A phenylalanine stands out on the helical face of the target, a DUF5082 domain-containing protein, amid aliphatic side chains bordered by polar and charged ones. The starting design is a 66-residue, three-helix minibinder.

Target: MTEKELLLRHSALIVKDLFKSLNTVVNKYYKFSDTSYKSEVGTSQYWKSVAGMEQMQLEIEQLLEQLKAMDEITNWNSKLHQDRYKFVEKYSEILTRYEEWEQW

Starting design: MLEEIEEEIEEALSNDSEDSLFEVLRLIIQLFKEFIEFPFSGDGHEDIQKFIEFGENAVDEIIEKI

Here is the predicted structure of the unmutated complex.
Amino acid sequence: MTEKELLLRHSALIVKDLFKSLNTVVNKYYKFSDTSYKSEVGTSQYWKSVAGMEQMQLEIEQLLEQLKAMDEITNWNSKLHQDRYKFVEKYSEILTRYEEWEQW
Amino acid sequence: MLEEIEEEIEEALSNDSEDSLFEVLRLIIQLFKEFIEFPFSGDGHEDIQKFIEFGENAVDEIIEKI
Repeated sequence: MTEKELLLRHSALIVKDLFKSLNTVVNKYYKFSDTSYKSEVGTSQYWKSVAGMEQMQLEIEQLLEQLKAMDEITNWNSKLHQDRYKFVEKYSEILTRYEEWEQW
Repeated sequence: MLEEIEEEIEEALSNDSEDSLFEVLRLIIQLFKEFIEFPFSGDGHEDIQKFIEFGENAVDEIIEKI
């Protein structure tokens, strides 16, 4: 197995674990959202549910920052950087709609 | 828009090149970075779950191709 294959495998496994964590946190967010919807505004349960939603949003942001760090690791050699540029050129209409693509 | 990106990821996954698989992983990461910018309104939970499932399946396919 080549060094690139090992890096790709390890990166993909880490990303897979991050997606599992993301799924868990997103499910908690919507559970809090459902509870807040069923709760009377102004009650303790309502405010606790809203606070739970806010905490889950922060956890989602933290997980996405970890995914961004993984992207920086995978962008470590010039050949991979060249191939990314080729994909950007080929699919530029789609990718330019995400104004941050070139920052990766 | 997200459907178009998903189709491009699936097309790239049909390519056996290691460099294409690295680019797919980067596209998946970029897609998940952008989903926070979409509103969590209406039936958003089901859409996000489908999005996560797509990402997990794409990552699994990368692992299998190595």

All structures and effects described here come from computational prediction, and none is measured. Mutated residues are the binder's, and their contact partners are the target's.

The first mutant combines Glu4 to Gln, Glu18 to Leu, Phe35 to Leu and Glu56 to Asn, and is expected to strengthen the complex. In helix 2, Leu18 replaces a carboxylate close to target Glu5 and packs against Lys4 and Glu5, plausibly relieving repulsion. Gln4 gives up a salt bridge to Arg97, while Leu35 and Asn56 only graze Phe19. No single mutation can be credited, and all four are carried forward.

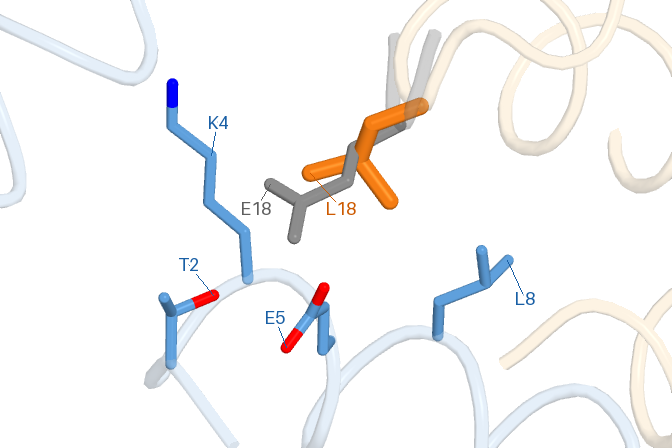
Glu18 to Leu near target Lys4, Glu5 and Leu8, with the old side chain gray, the new one orange and target residues blue. Throughout, dashed lines are the polar contacts of just the one model drawn; only those that persist from model to model count as bonds in the text.

When Phe22 to Met, Leu25 to Asn and Asn56 to Ile are introduced into the best design so far, predicted binding improves. In helix 2, Met22 and Asn25 touch less of the target than their predecessors, but both keep Leu8, and Asn25 hydrogen-bonds to Ser11. In helix 3, Ile56 settles against Phe19 and Lys20, whose ring and long aliphatic stem may suit it. All three are kept.

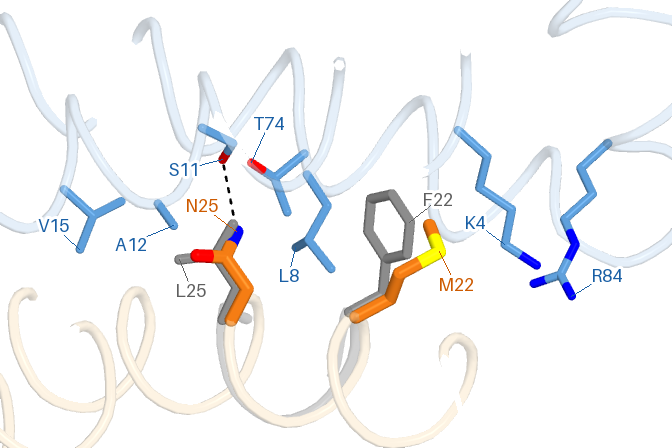
Leu25 to Asn and Phe22 to Met near target Leu8, Ser11 and Val15.

For Leu18 to Val, Leu21 to Phe and Asp60 to Lys, the predicted outcome is a large loss of affinity. No reliable binding arrangement emerges. Lys60 puts a positive charge where helix 3 had a salt bridge to target Lys16, a plausible cause, although the helix 2 mutations may contribute. The mutant is discarded.

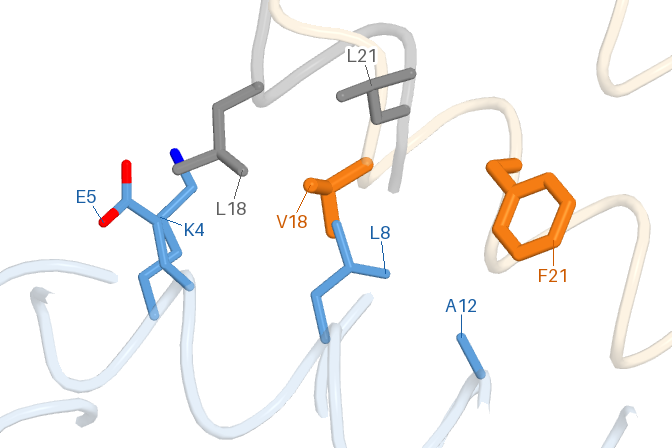
Leu18 to Val and Leu21 to Phe, overlaid on the earlier pose near target Lys4, Glu5 and Leu8.

Leu18 to Phe, evaluated alone, is predicted to be neutral. The ring retains target Lys4 and Glu5 and also reaches Leu8, suggesting that this spot accepts extra bulk without rewarding it. Leu18 stays.

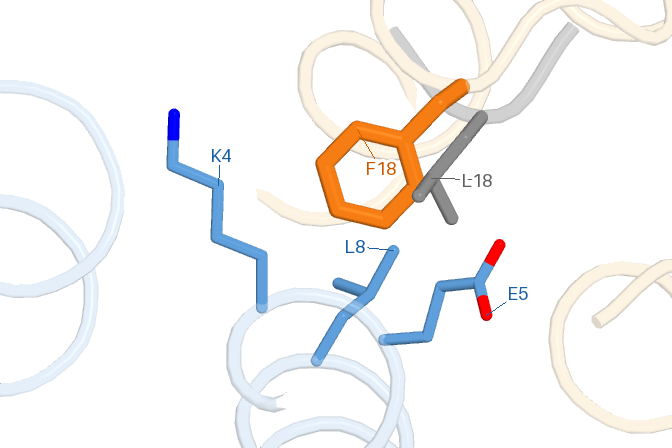
Leu18 to Phe beside target Lys4, Glu5 and Leu8.

Phe40 to Lys rates about even with the best design so far in modelled binding. This loop phenylalanine lies against target Val26, Tyr29, Tyr30 and Ile60, whereas lysine only brushes Tyr29 and Gln57. The contacts do not explain why the loss costs so little. Phe40 is retained.

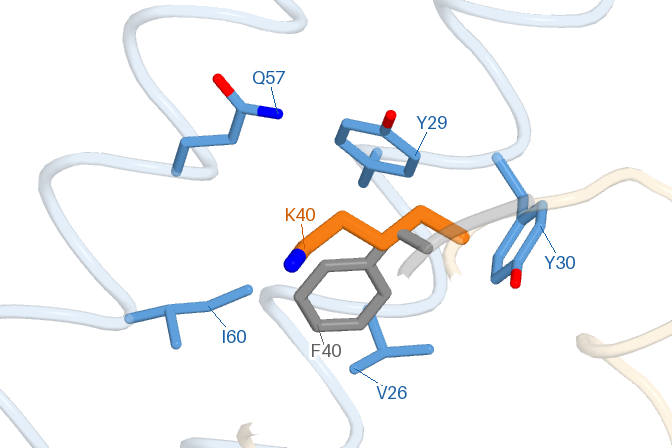
Phe40 to Lys near target Val26, Tyr29 and Tyr30.

With Phe32 to His, the modelled complex weakens. From helix 2, phenylalanine contacts target Leu18, Phe19, Leu22, Leu63 and Leu67. Histidine keeps only Leu67 and turns toward Lys68 and Asp71, a redirection that may account for the decline. It is not adopted.

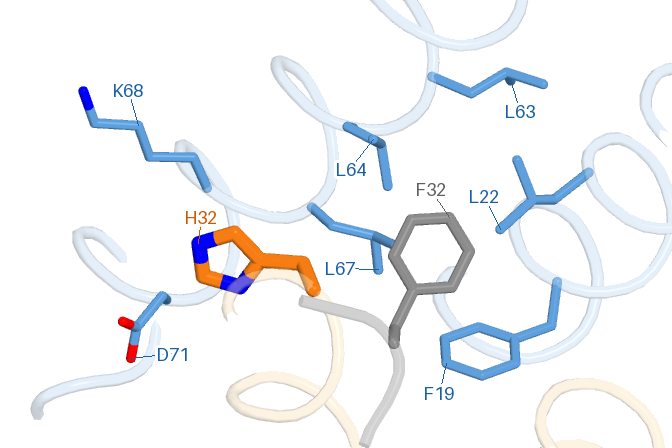
Phe32 to His among target Phe19, Leu67, Lys68 and Asp71.

Leu21 to Tyr, Asn25 to Ile and Arg26 to Asn, all in helix 2, are expected to weaken the complex greatly. Tyr21 packs on target Leu8 and Asn26 hydrogen-bonds to Thr74, but Ile25 cannot keep the bond to Ser11. The binder shifts and its Leu31 leaves Phe19, so the new contacts may come at the expense of the overall fit. None is kept.

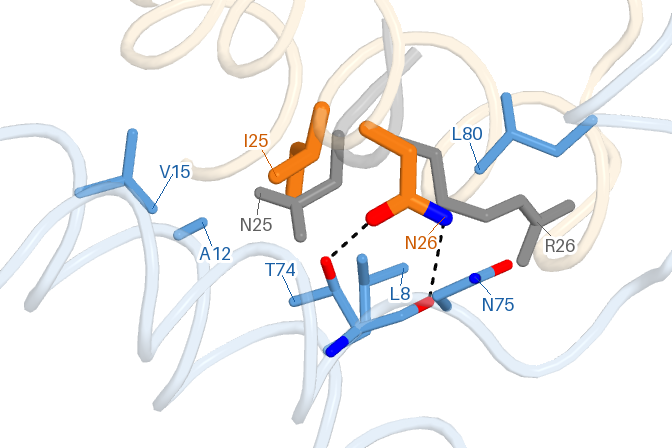
Asn25 to Ile and Arg26 to Asn near target Ala12 and Thr74, with the old binder overlaid on the new pose.

When Asp16 to Ser, Phe40 to Lys and Gly44 to Pro are introduced, predicted binding falls sharply. Neither loop residue, Ser16 or Lys40, holds the target, and the binder moves, breaking the bond from its Asn25 to Ser11. Lys40 alone is tolerated, which points to the other mutations or the combination; proline may distort helix 3 beside target Tyr30. The set is dropped.

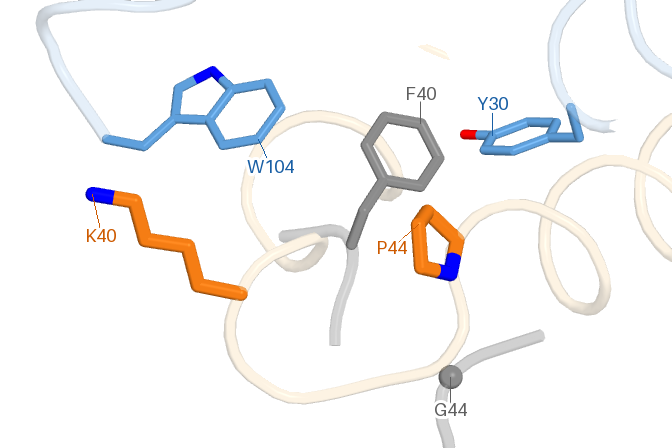
Phe40 to Lys and Gly44 to Pro near target Tyr30, with the old binder overlaid on the new pose.

For Met22 to Phe, Ile29 to Leu, Ile36 to Met and Gly55 to Thr, the prediction is a large loss of affinity. The binder cannot be placed with confidence, so the cause is unresolved. Reshaping Ile29, which sits against target Val15, Leu67 and Asp71, or enlarging Gly55 beside Phe19 could disturb a close fit. All are rejected.

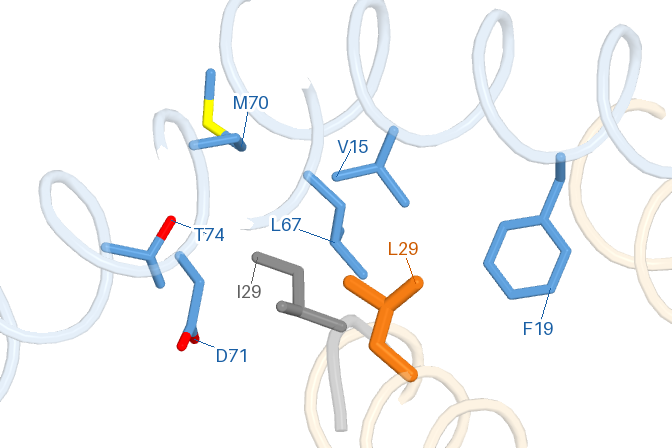
Ile29 to Leu, overlaid on the earlier pose near target Val15, Leu67 and Asp71.

Ile52 to Phe, in helix 3, is computed to be unfavorable. The ring keeps target Phe19, Leu22 and Asn23 and adds Val26, but binder Phe40 loses Val26 and Tyr30, and binder Leu35 loses Leu22. The added bulk seems to displace neighboring contacts, and Ile52 stays.

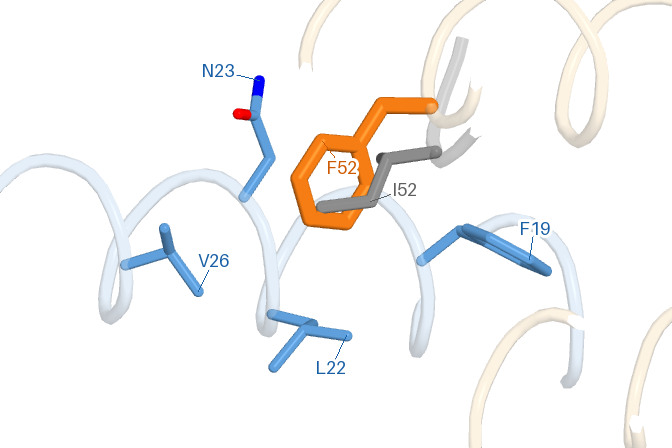
Ile52 to Phe against target Phe19, Leu22, Asn23 and Val26.

Phe32 to Tyr, Ile36 to Met and Ile66 to Phe rate far below the best design so far in predicted binding. Tyr32 retains only target Phe19, perhaps because its hydroxyl fits poorly among the leucines. Met36 adds Leu22 and the terminal Phe66 adds Met1, but the individual effects cannot be separated. The mutant is set aside.

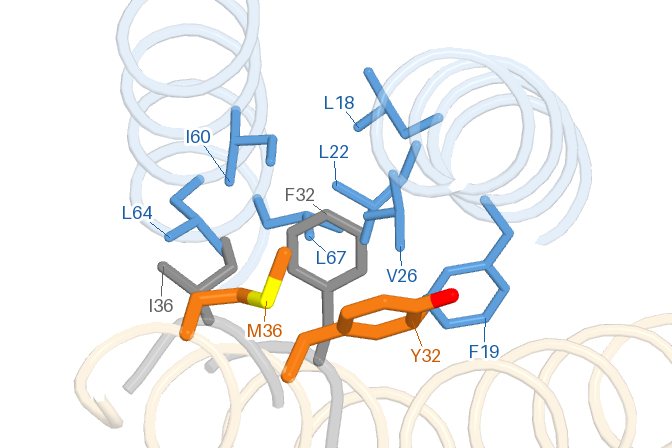
Phe32 to Tyr and Ile36 to Met near target Phe19, Leu22 and Leu64.

With Leu18 to Glu, Ile28 to Val, Leu31 to Gln and Ile52 to Val, the modelled complex weakens severely. No dependable pose is found. Glu18 restores a negative charge near target Glu5, and the other mutations shorten or make polar the side chains covering Phe19; either could be harmful. None is carried forward.

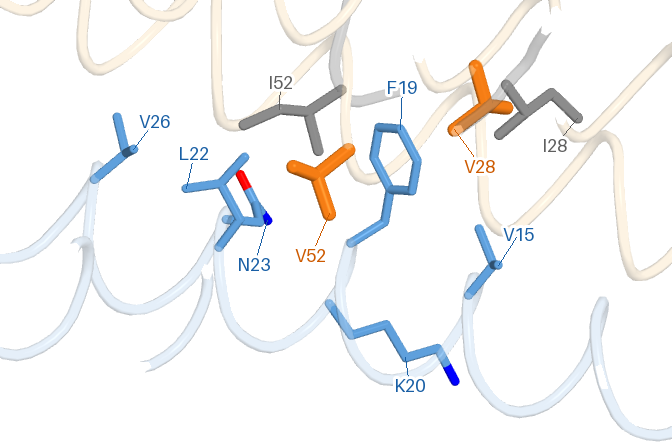
Ile52 to Val and Ile28 to Val, overlaid on the earlier pose around target Phe19.

Arg26 to Gln, Lys33 to Tyr and Ile66 to Val are expected to strengthen the complex. In helix 2, Tyr33 trades a salt bridge with target Asp71 for packing on Leu64, Leu67 and Phe87, while Gln26 reaches Trp76 and Leu80, where arginine had no stable partner. Val66 loses Arg9, and binder Glu37 gains a salt bridge to Lys90. Wider nonpolar coverage may explain the joint gain, and this becomes the best design so far.

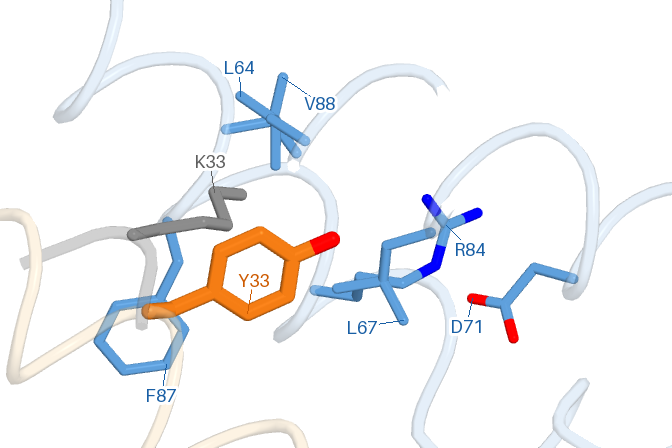
Lys33 to Tyr near target Leu64, Leu67, Asp71 and Phe87.

When Asp19 to Glu, Glu34 to Asp, Phe40 to Leu and Ile52 to Val are introduced, predicted binding weakens. Glu19 forms a salt bridge with target Lys79, and Asp34 remains out of contact. Leu40 and Val52 both lose Val26, and the bridge from binder Glu37 to Lys90 disappears; together these losses may outweigh the new pair. The set is not kept.

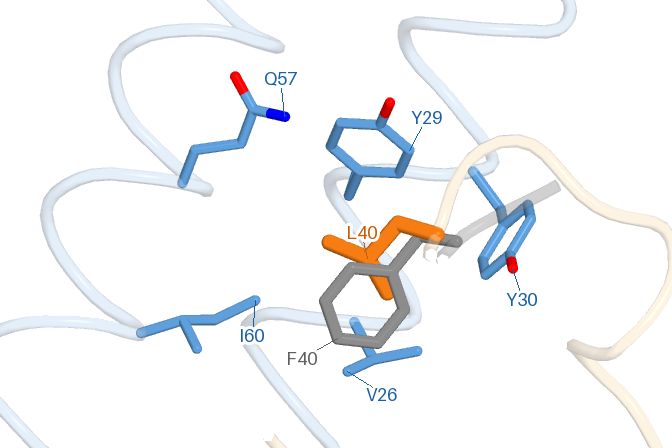
Phe40 to Leu near target Val26, Tyr29 and Tyr30, with the old binder overlaid on the new pose.

For Phe32 to Ser, the predicted outcome is a gain of affinity. Serine gives up the target leucines and touches only Phe19. The binder shifts, bringing its Ile29 against Asp71 and letting its Gln30 hydrogen-bond to the same residue. A small side chain may allow helix 2 to seat better, at least with Tyr33 present. Ser32 is carried forward.

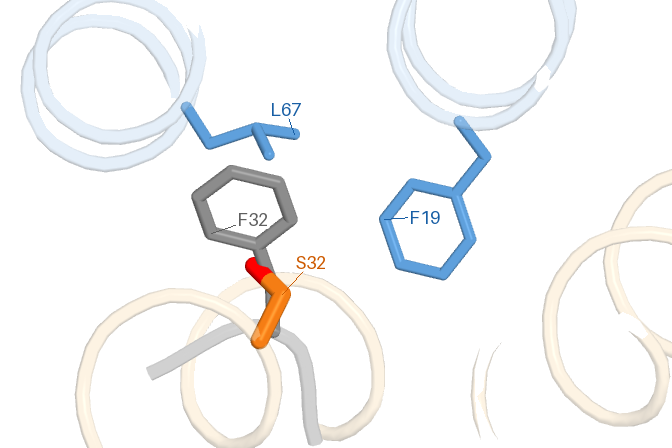
Phe32 to Ser near target Phe19 and Leu67, with the old binder overlaid on the new pose.

Asn25 to Tyr, Ile28 to Val, Gly42 to Val and Ile52 to Leu are together computed to be unfavorable. Tyr25 packs more widely and exchanges the hydrogen bond to target Ser11 for one to the Met70 backbone, while the other positions keep their partners. The pose moves and binder Gln30 and Tyr33 leave Asp71, possibly because of the added bulk. The mutant is discarded.

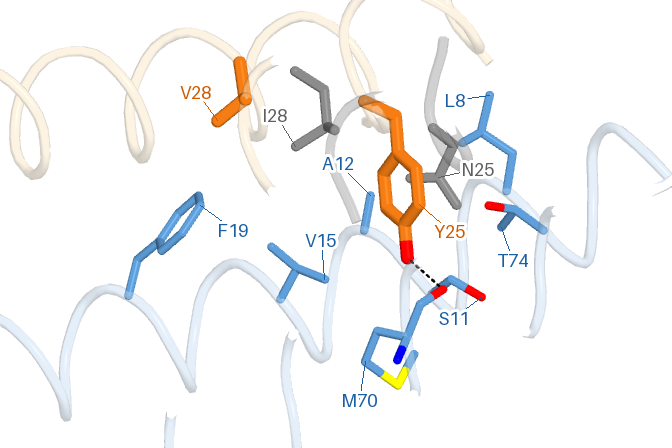
Asn25 to Tyr and Ile28 to Val near target Ser11, Phe19 and Met70.

Ser32 to Arg rates far below the best design so far in modelled binding. Arginine leaves target Phe19 for Leu67, Lys68 and a salt bridge with Asp71, much as histidine turned toward that patch. The binder shifts, and its Ile29, Gln30 and Tyr33 lose packing on Leu67, Asp71 and Leu64, respectively. The long side chain appears to compete with its neighbors, and Ser32 stays.

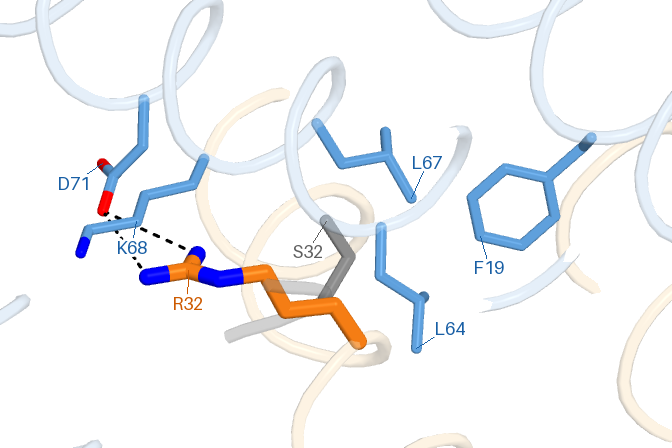
Ser32 to Arg near target Leu67, Lys68 and Asp71.

With Met1 to Ile, Tyr33 to Asp and Ile56 to Met, the modelled complex weakens greatly. Ile1 loses target Ile94, while Met56 keeps Phe19 and Lys20. Asp33 forfeits the tyrosine's packing on Leu64 and Lys68 and its hydrogen bond to Asp71, which an aspartate would tend to repel. That is the likeliest cause, though it is not isolated. None is adopted.

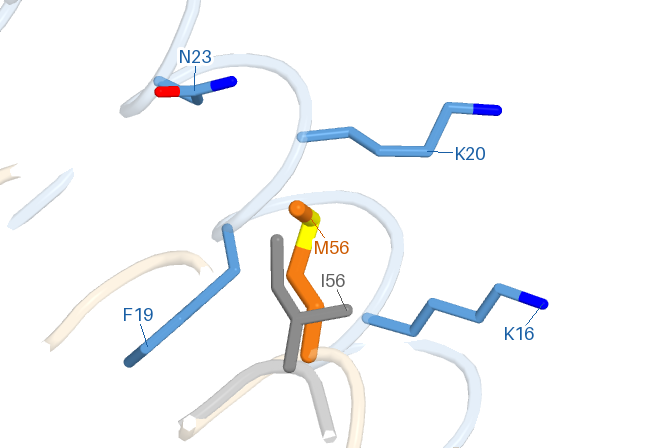
Ile56 to Met beside target Phe19 and Lys20.

The best design overall is the Phe32 to Ser mutant, which also carries Gln4, Leu18, Met22, Asn25, Gln26, Tyr33, Leu35, Ile56 and Val66. It is predicted to bind far better than the starting design, with a confidently modelled interface.

Final design: MLEQIEEEIEEALSNDSLDSLMEVNQLIIQLSYELIEFPFSGDGHEDIQKFIEFGINAVDEIIEKV

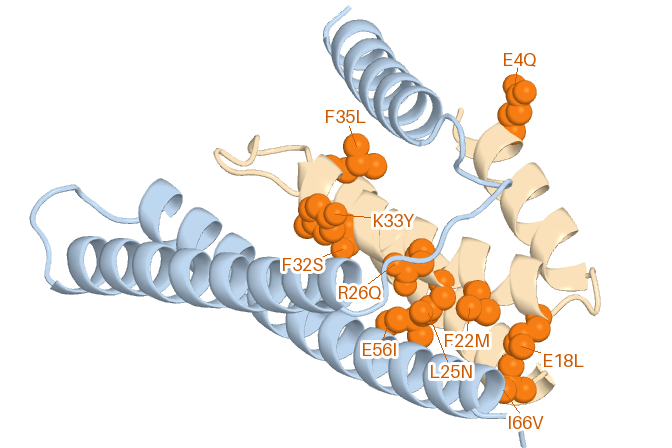
The whole final complex, with the target pale blue, the binder pale orange and side chains differing from the start as orange spheres.

The predictions favor a binder that surrounds target Phe19 with nonpolar side chains, notably Ile28, Ile52 and Ile56, and places Ile29 against Val15 and Leu67. Toward one end of the site, they favor leucine or phenylalanine at binder position 18 near target Glu5, with Met22 on Leu8. The favored polar pairs join binder Asn25 to target Ser11, Asp60 to Lys16, and Gln30 and Tyr33 to Asp71, although these preferences rest on combined mutations or modelled contacts. Single mutations support a small serine at binder position 32 and isoleucine over phenylalanine at 52, while position 40 tolerates lysine. The predictions argue against like charges facing target Glu5, Lys16 or Asp71, against histidine or arginine at binder position 32, and against bulk that gains local contacts while dislodging its neighbors.